Q: The target is a bacterial YCII-related domain-containing protein.

Target sequence: MHYLLFYETAPDYLERRSQFRAQHLAHGWLAADRGELLLGGALADPVDGAILLFQCDDPAIVEEFARNDPYVAAGIVTSWKIRPWTTVVGERAATPIRQTTGGMEAQERSRDNGS

Starting binder: DRPFDIAVRFFRGMSREEIEGWIANHAKEGAEFVERYRREGDPERAEFFRRRAAASSALQKRAARFVFEERAQ

Computed backbone of the complex, before any changes:
Amino acid sequence: MHYLLFYETAPDYLERRSQFRAQHLAHGWLAADRGELLLGGALADPVDGAILLFQCDDPAIVEEFARNDPYVAAGIVTSWKIRPWTTVVGERAATPIRQTTGGMEAQERSRDNGS
Amino acid sequence: DRPFDIAVRFFRGMSREEIEGWIANHAKEGAEFVERYRREGDPERAEFFRRRAAASSALQKRAARFVFEERAQ
Repeated sequence: MHYLLFYETAPDYLERRSQFRAQHLAHGWLAADRGELLLGGALADPVDGAILLFQCDDPAIVEEFARNDPYVAAGIVTSWKIRPWTTVVGERAATPIRQTTGGMEAQERSRDNGS
Repeated sequence: DRPFDIAVRFFRGMSREEIEGWIANHAKEGAEFVERYRREGDPERAEFFRRRAAASSALQKRAARFVFEERAQ
């Protein structure tokens, strides 16, 4: 299952993050090493938040990550939210849907499990 | 040991006081998170996250000891 963790950052994020950035990145890489965090990055134009993509079966894992994040503890991240994300296209999609000759068929067992 | 190497690199940029404060705060946050699931009547989730917090704490303490010993050389 994929989940998106959305961070909103304080207006002085770029000034404040230098003290905690190494710790924040290490926090992310430990989650990636567990196979939970797939991608994470800051938004740009403007720089006002971040998005992190998780692969796990329990959104509590994503909440654990946010609550232990140096940026959240320091108030650099001012709010966060978690949303499930039904991914259907790409090699890393959780529920891939592929077009085949003669029509669209769900190739994953999600169709079998859901019906 | 990739998780260990990551934790060591993380602590190398920090004073002893910062490292010790980090570890203590992490343990506090982990305990509060676990206690929430216990209050919600979900002991299996509470135990799952307790084990994760304990493993992370052990890794951090091992990495911190390595950094302190490295500095003493």

All structures and binding outcomes here are computed estimates, not measurements.

The first mutant carries F10H, F33W and R36Y. Binder F10 rests on target A22, Q23 and A26, F33 lies against target E63, E64 and R67, and R36 forms a salt bridge with E63. Can it out-bind the starting sequence?

A: No, it is predicted to fall far short. No reliable bound structure emerges, so contacts cannot show which mutation is responsible. The starting binder remains the parent sequence, the best so far, on which each mutant is built.

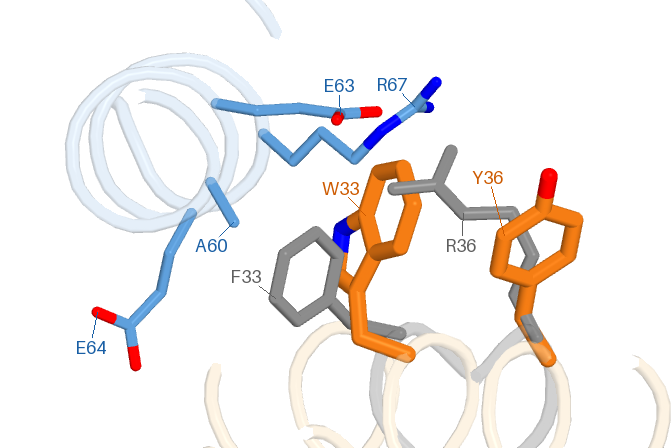
F33W and R36Y overlaid on the earlier pose near target A60, E63, E64 and R67, with old side chains gray, new ones orange and target residues blue. These views use one predicted model apiece and draw its polar contacts as dashes; a bond that most other predictions lack is treated as absent in the text.

Q: Binder I6 touches target W29 and L30, while R36 and R45 pair with target E63 and D58. Do I6V, R36Y and R45K reduce affinity?

A: Yes, predicted affinity decreases, and the binder's placement is uncertain. Tyrosine lacks the positive charge that pairs with target E63, which may contribute, but the three effects cannot be separated.

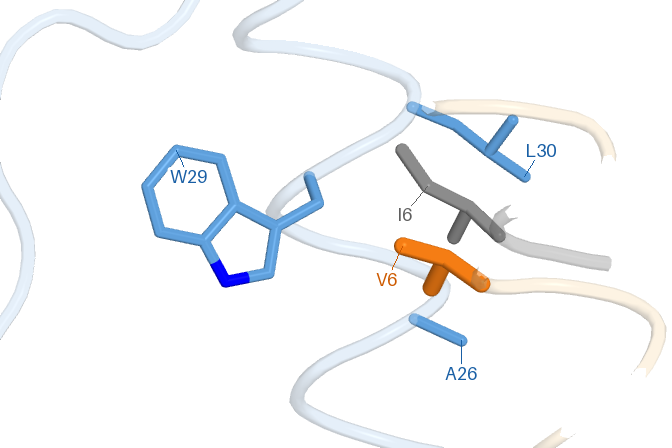
I6V beside target A26, W29 and L30.

Q: Binder P3 sits against target D33, and the rings of F10 and F33 cover the patches around target A26 and E64. Are P3M, F10A and F33L bad news for binding?

A: No, the prediction is about neutral, and the parent sequence stays. M3 reaches target L30, D33 and R34, while A10 only grazes A26 and L33 keeps just E64. The methionine's extra packing may offset what the smaller residues give up.

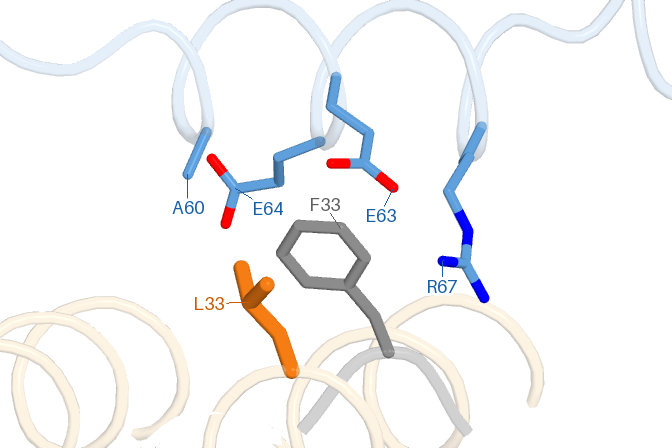
F33L with target A60, E63, E64 and R67.

Q: E29, in the binder's second helix, hardly meets target R67 and N68. Which direction does binding move with E29V?

A: Upward, by a large predicted margin, so E29V enters the parent sequence. V29 packs against target R67 and N68. Binder H26 gains a hydrogen bond to N68, W22 shifts from target Q23 to N68, and F10 trades target A22 for P70. A compact nonpolar side chain probably fits here better than glutamate, whose charge is costly to shield from water.

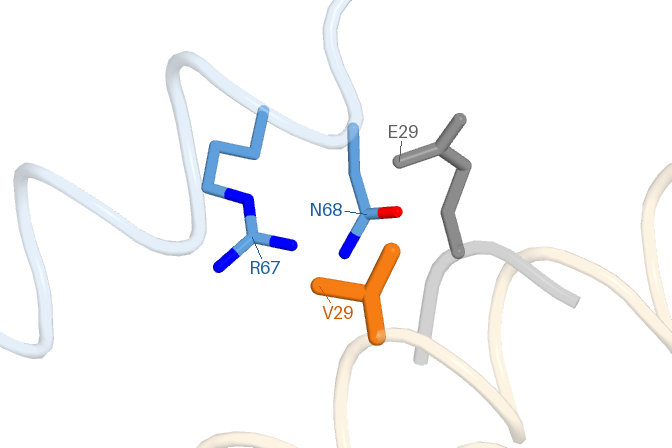
E29V next to target R67 and N68.

Q: Binder F10 now touches target Q23, A26 and P70. In the third helix, F49 covers target A60, I61 and E64, and R52 forms salt bridges with target E36 and E64. Say whether F10R, F49Y and R52I raise binding.

A: They don't; predicted binding drops sharply, and no dependable pose remains. Losing the arginine between two target acids is a plausible cause, though adding polar groups at both phenylalanine sites could also hurt.

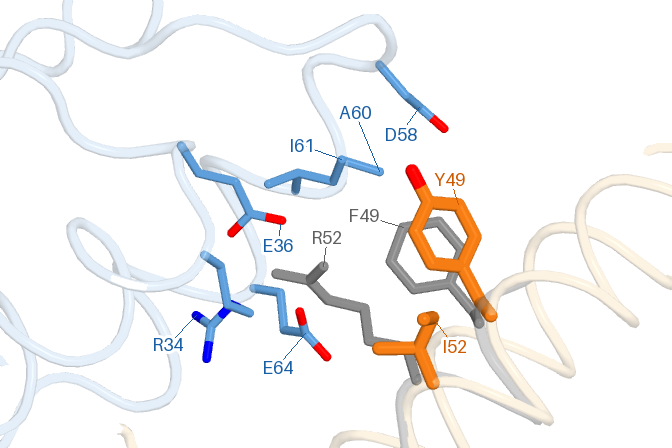
R52I and F49Y overlaid on the earlier pose, with target R34, E36, D58, A60, I61 and E64.

Q: Next come F10Y, E32Q and R36M. Binder F10 lies by target A26, while E32 and R36 form salt bridges with target R67 and E63. Can this mutant out-bind the parent sequence?

A: No, it falls short in the prediction. Y10 settles against target A22, L25, A26 and W29, hydrogen-bonding to W29. Binder Q32 and M36 make no lasting contact, and W22's packing and H26's hydrogen bond with target N68 disappear. The gains around the binder's first helix may not repay the losses along its second.

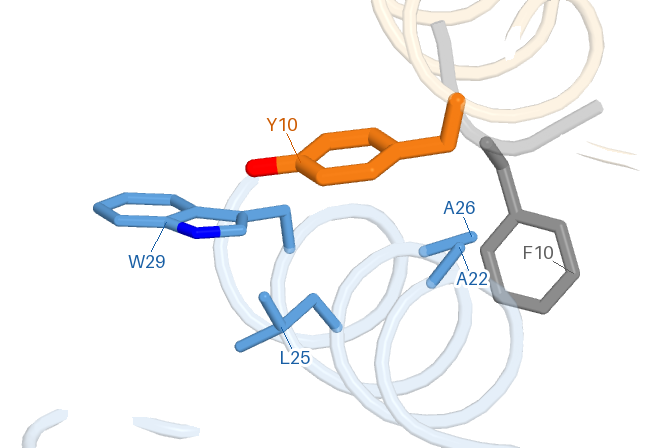
F10Y with target A22, L25, A26 and W29, the old binder overlaid on the new pose.

Q: Binder R45 only brushes target D58, F10 touches Q23, A26 and P70, and R52 bridges target E36 and E64. Do F10M, R45V and R52F reduce affinity?

A: Yes, computed affinity falls steeply. The binder adopts a different pose, with M10 on target R16, F52 on target Q23, and V45 without a stable partner. Removing both arginines may release the third helix from the target's acidic patch.

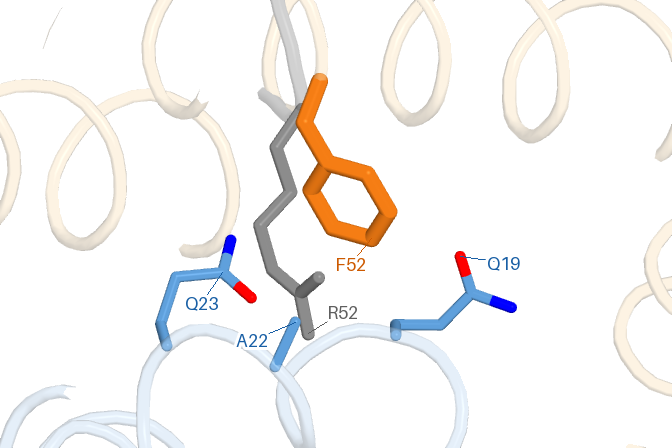
R52F near target Q19, A22 and Q23, the old binder overlaid on the new pose.

Q: Along the binder's first helix, P3 meets target D33, I6 meets A26, W29 and L30, and F10 meets Q23, A26 and P70. Are P3K, I6Y and F10H bad news?

A: Yes, predicted binding suffers badly. K3 moves to target L30, Y6 keeps the isoleucine's partners, and H10 retains only Q23. Binder W22 also loses target N68. Added bulk and polarity may suit this largely nonpolar stretch poorly, but no one mutation can be blamed.

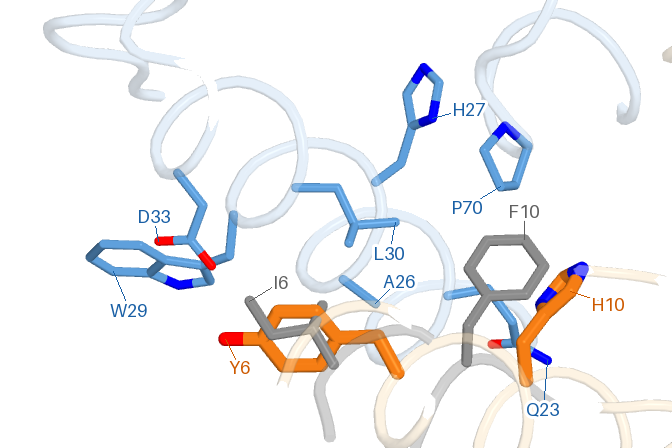
I6Y and F10H among target Q23, A26, H27, W29, L30, D33 and P70.

Q: Binder F10 has those same partners, N25 has no regular one, and Y37 rests on target A60 and hydrogen-bonds to D58. Which way does binding move with F10A, N25H and Y37F?

A: Upward in the prediction, and all three join the parent sequence. H25 hydrogen-bonds to the backbone of target R67, and F37 keeps A60 but loses the D58 bond. A10 just skims target A22 and A26, while binder M14 and W22 gain target Q23. Some contacts go, including binder H26's hydrogen bond to target N68. The small alanine may let its neighbors approach, but the credit belongs to the combination.

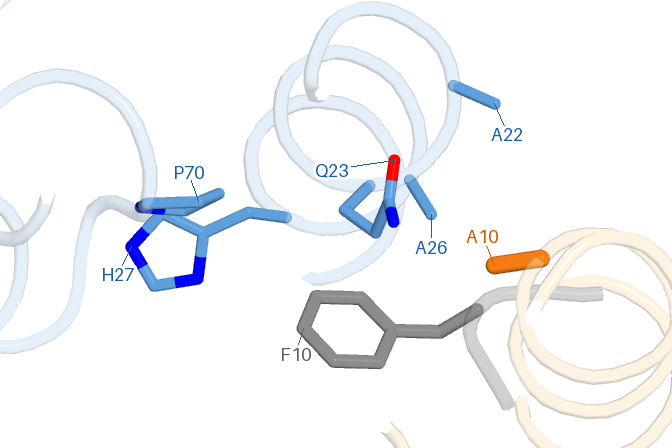
F10A facing target A22, Q23, A26, H27 and P70.

Q: Binder H25 now bonds to target R67, E35 has no steady partner, and R52 pairs with target E36 and E64 while touching I61. Say whether H25N, E35R and R52S raise binding.

A: They don't; modelled binding is much lower, with no trustworthy placement. Serine is short and uncharged, so losing the arginine's salt bridges is a likely contributor, although the other mutations may share responsibility.

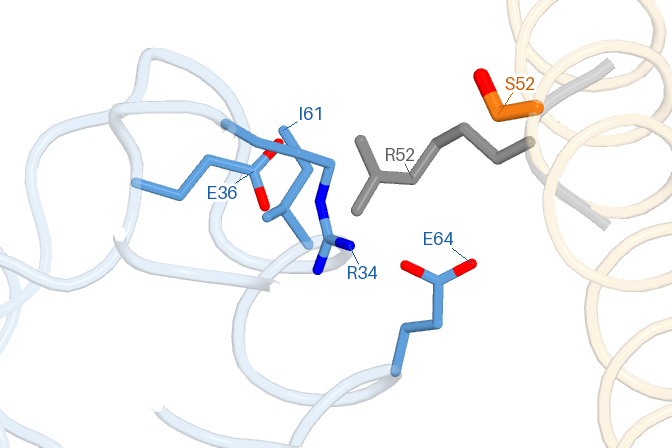
R52S overlaid on the earlier pose beside target R34, E36, I61 and E64.

Q: Binder F49 spans target A60, I61 and E64. Can F49L alone out-bind the parent sequence?

A: No, it is predicted to bind far more weakly. L49 touches only target A60. Being hydrophobic is apparently not enough here: the shorter, branched leucine probably lacks the ring's reach along the target helix.

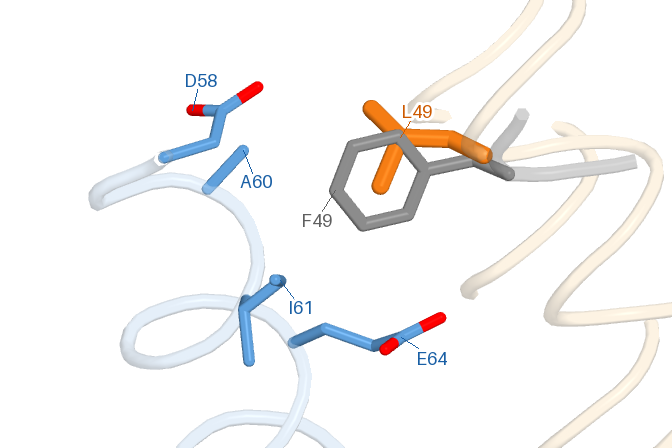
F49L against target D58, A60, I61 and E64.

Q: Binder R2 forms a salt bridge with target D33, A10 skims A22 and A26, and H26 leans on target N68. Do R2Y, A10I and H26F reduce affinity?

A: Yes, affinity is expected to decrease. I10 packs against target A22, Q23 and A26, and F26 keeps N68, but Y2 scarcely reaches D33. Binder P3 slips from target D33 to L30, and I6 loses target A26 and W29. The missing charge or the added bulk may unseat the first helix.

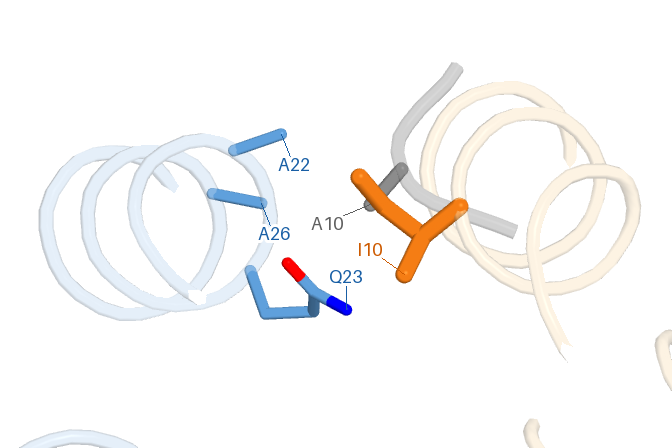
A10I beside target A22, Q23 and A26.

Q: Binder H25 hydrogen-bonds to the backbone of target R67. Is H25S bad news for binding?

A: No, it is neutral news in the prediction, and H25 is kept. S25 loses the bond and only brushes target N68. That bond therefore seems dispensable, and is unlikely to explain by itself the gain from F10A, N25H and Y37F.

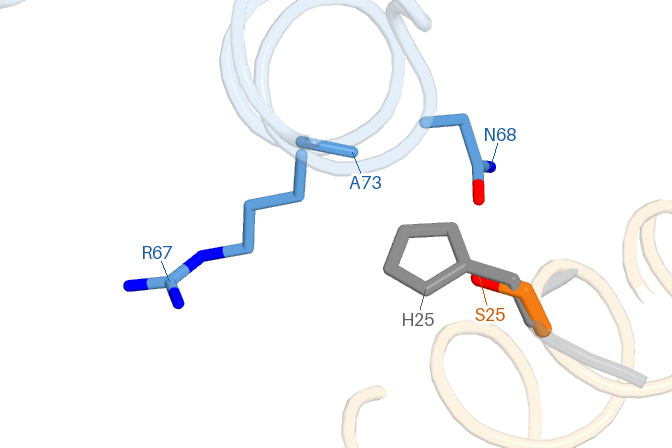
H25S near target R67, N68 and A73.

Q: Binder I6 nestles against target A26, W29 and L30. Which direction does binding move with I6V by itself?

A: Nowhere; predicted binding stays about flat, so I6 remains. V6 holds target A26 and L30 but loses W29, and binder P3 leaves target D33. A smaller branched side chain seems sufficient. This points toward R36Y or R45K in the earlier mutant containing I6V, though its parent sequence differs.

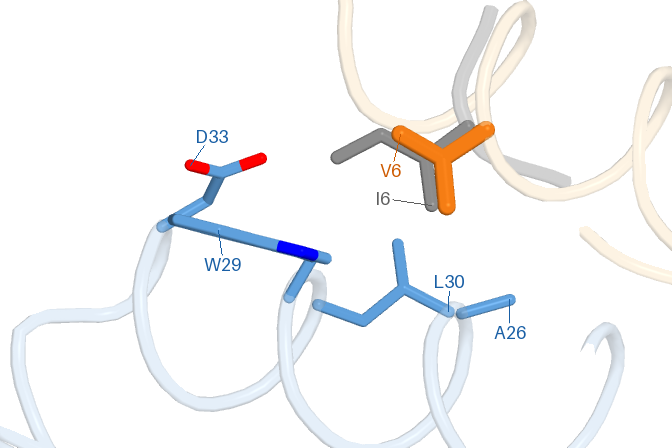
I6V with target A26, W29, L30 and D33.

Q: Binder E32 has no persistent target contact in this parent sequence. Say whether E32A raises binding.

A: It doesn't; computed binding is essentially level, and the mutation is not kept. A32 finds no partner either, so there is probably little to gain or lose.

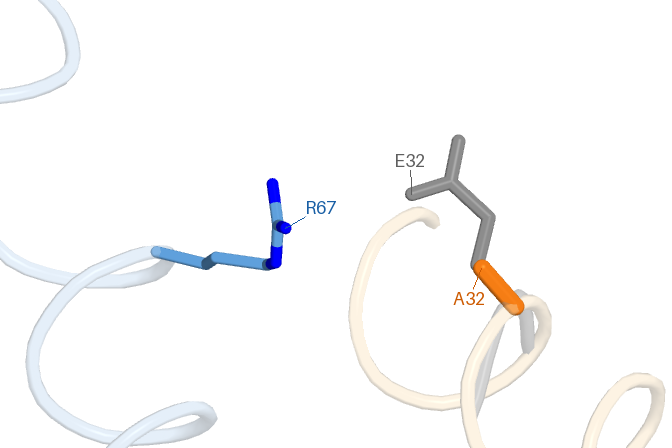
E32A and target R67.

Q: M14, in a binder loop, touches target Q23, R52 bridges target E36 and E64, and L59 grazes target L30. Can M14R, R52H and L59F out-bind the parent sequence?

A: No, the prediction puts this mutant far behind. R14 hydrogen-bonds to the backbone of target Q19, H52 hydrogen-bonds to target R34, E36 and E64, and F59 rests on L30. Meanwhile, binder R2 loses its salt bridge to target D33, and I6 loses L30. Hydrogen bonds from a mostly neutral histidine may be a poor substitute for arginine's charge pairing.

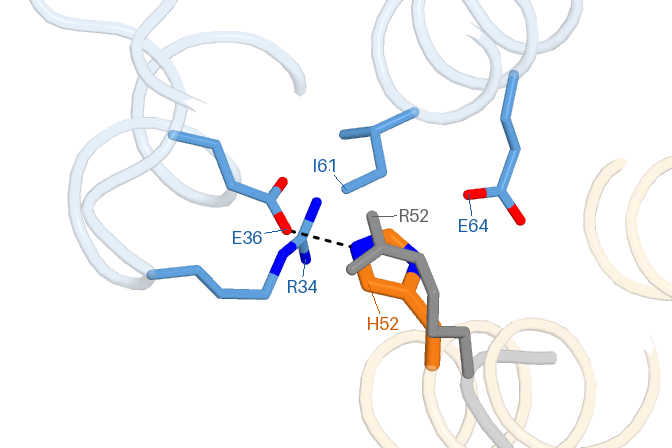
R52H among target R34, E36, I61 and E64.

Q: Binder P3 lies against target D33. Does P3G reduce affinity?

A: No, predicted affinity seems steady, and proline stays. The backbone of G3 hydrogen-bonds to target D33. Glycine has the backbone NH that proline lacks, and the new bond may compensate for the lost packing.

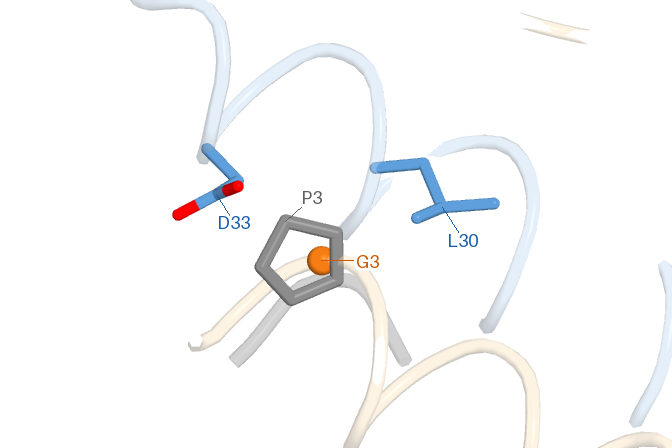
P3G next to target L30 and D33.

Q: Binder P3 touches target D33, W22 covers Q23 and P70, and F49 spans A60, I61 and E64. Are P3K, W22D and F49M bad news?

A: No, modelled binding is about the same, and the parent sequence stands. K3 touches target L30 and forms a salt bridge with D33, D22 has no stable contact, and M49 keeps target A60 and E64. Methionine reaches E64 where leucine does not, which may explain its tolerance, although the new salt bridge could be masking losses.

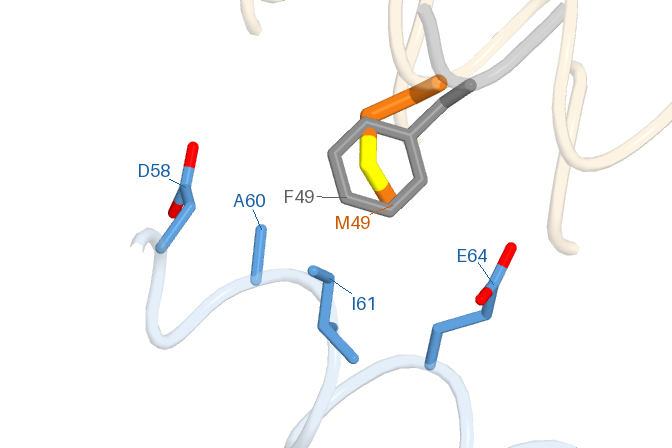
F49M against target D58, A60, I61 and E64.

Q: Binder A54 and S57, in the third helix, make no steady target contact, while P3 touches target D33. Which way does binding move with P3G, A54E and S57A?

A: Nowhere much, by the prediction, so none is carried forward. G3 lightly brushes target L30 and D33. Binder E54 and A57 remain without partners, which probably explains why they matter little.

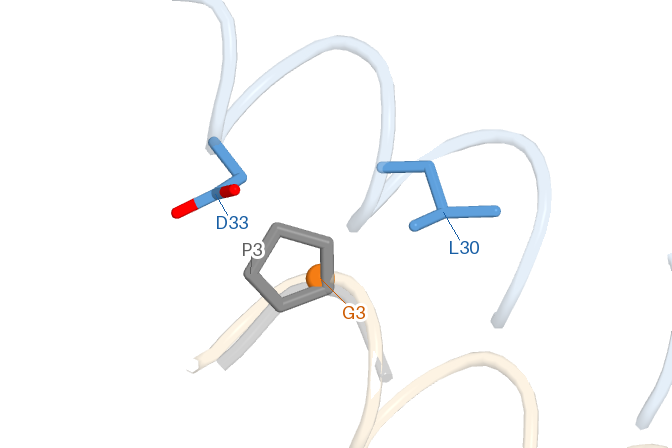
P3G beside target L30 and D33.

Q: Which sequence comes out best overall?

A: The one carrying E29V, F10A, N25H and Y37F. It is predicted to bind far better than the starting binder, with a confidently modelled interface.

Final binder: DRPFDIAVRAFRGMSREEIEGWIAHHAKVGAEFVERFRREGDPERAEFFRRRAAASSALQKRAARFVFEERAQ

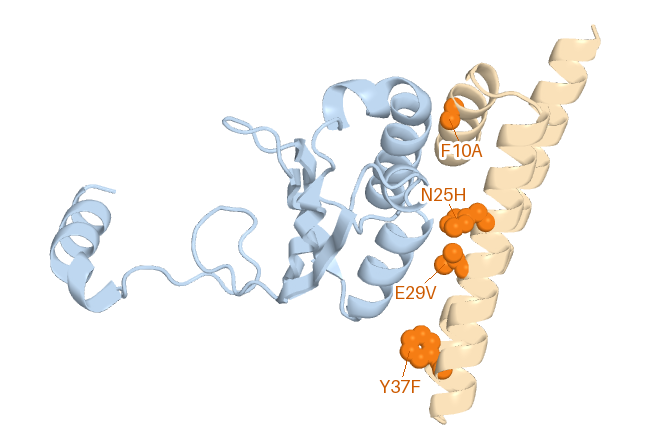
The whole final complex, with the target pale blue, the binder pale orange and side chains that differ from the start as orange spheres.

Q: What does this target want from a binder?

A: The predictions favor close packing along the target helix that runs from A60 to N68. The clearest evidence comes from single mutations: compact, nonpolar V29 on the binder does far better than glutamate against target R67 and N68, and F49 does far better than leucine across target A60, I61 and E64. Binder F33, F37 and F48 extend that aromatic surface.

They also favor positive charges facing the target's acids, above all binder R52 between target E36 and E64. Every mutant replacing it fares far worse, though each carries other mutations. Binder R2, R36 and R45 pair with target D33, E63 and D58, and mutants replacing them also lose ground, with the same caveat.

Against target A22 to L30, the predictions favor isoleucine or valine at binder position 6 and accept alanine at 10. Binder positions 3, 25, 32, 54 and 57 tolerate some change. They argue against leucine at 49, glutamate at 29, removing the paired arginines and, less certainly, large polar residues at 6 and 10.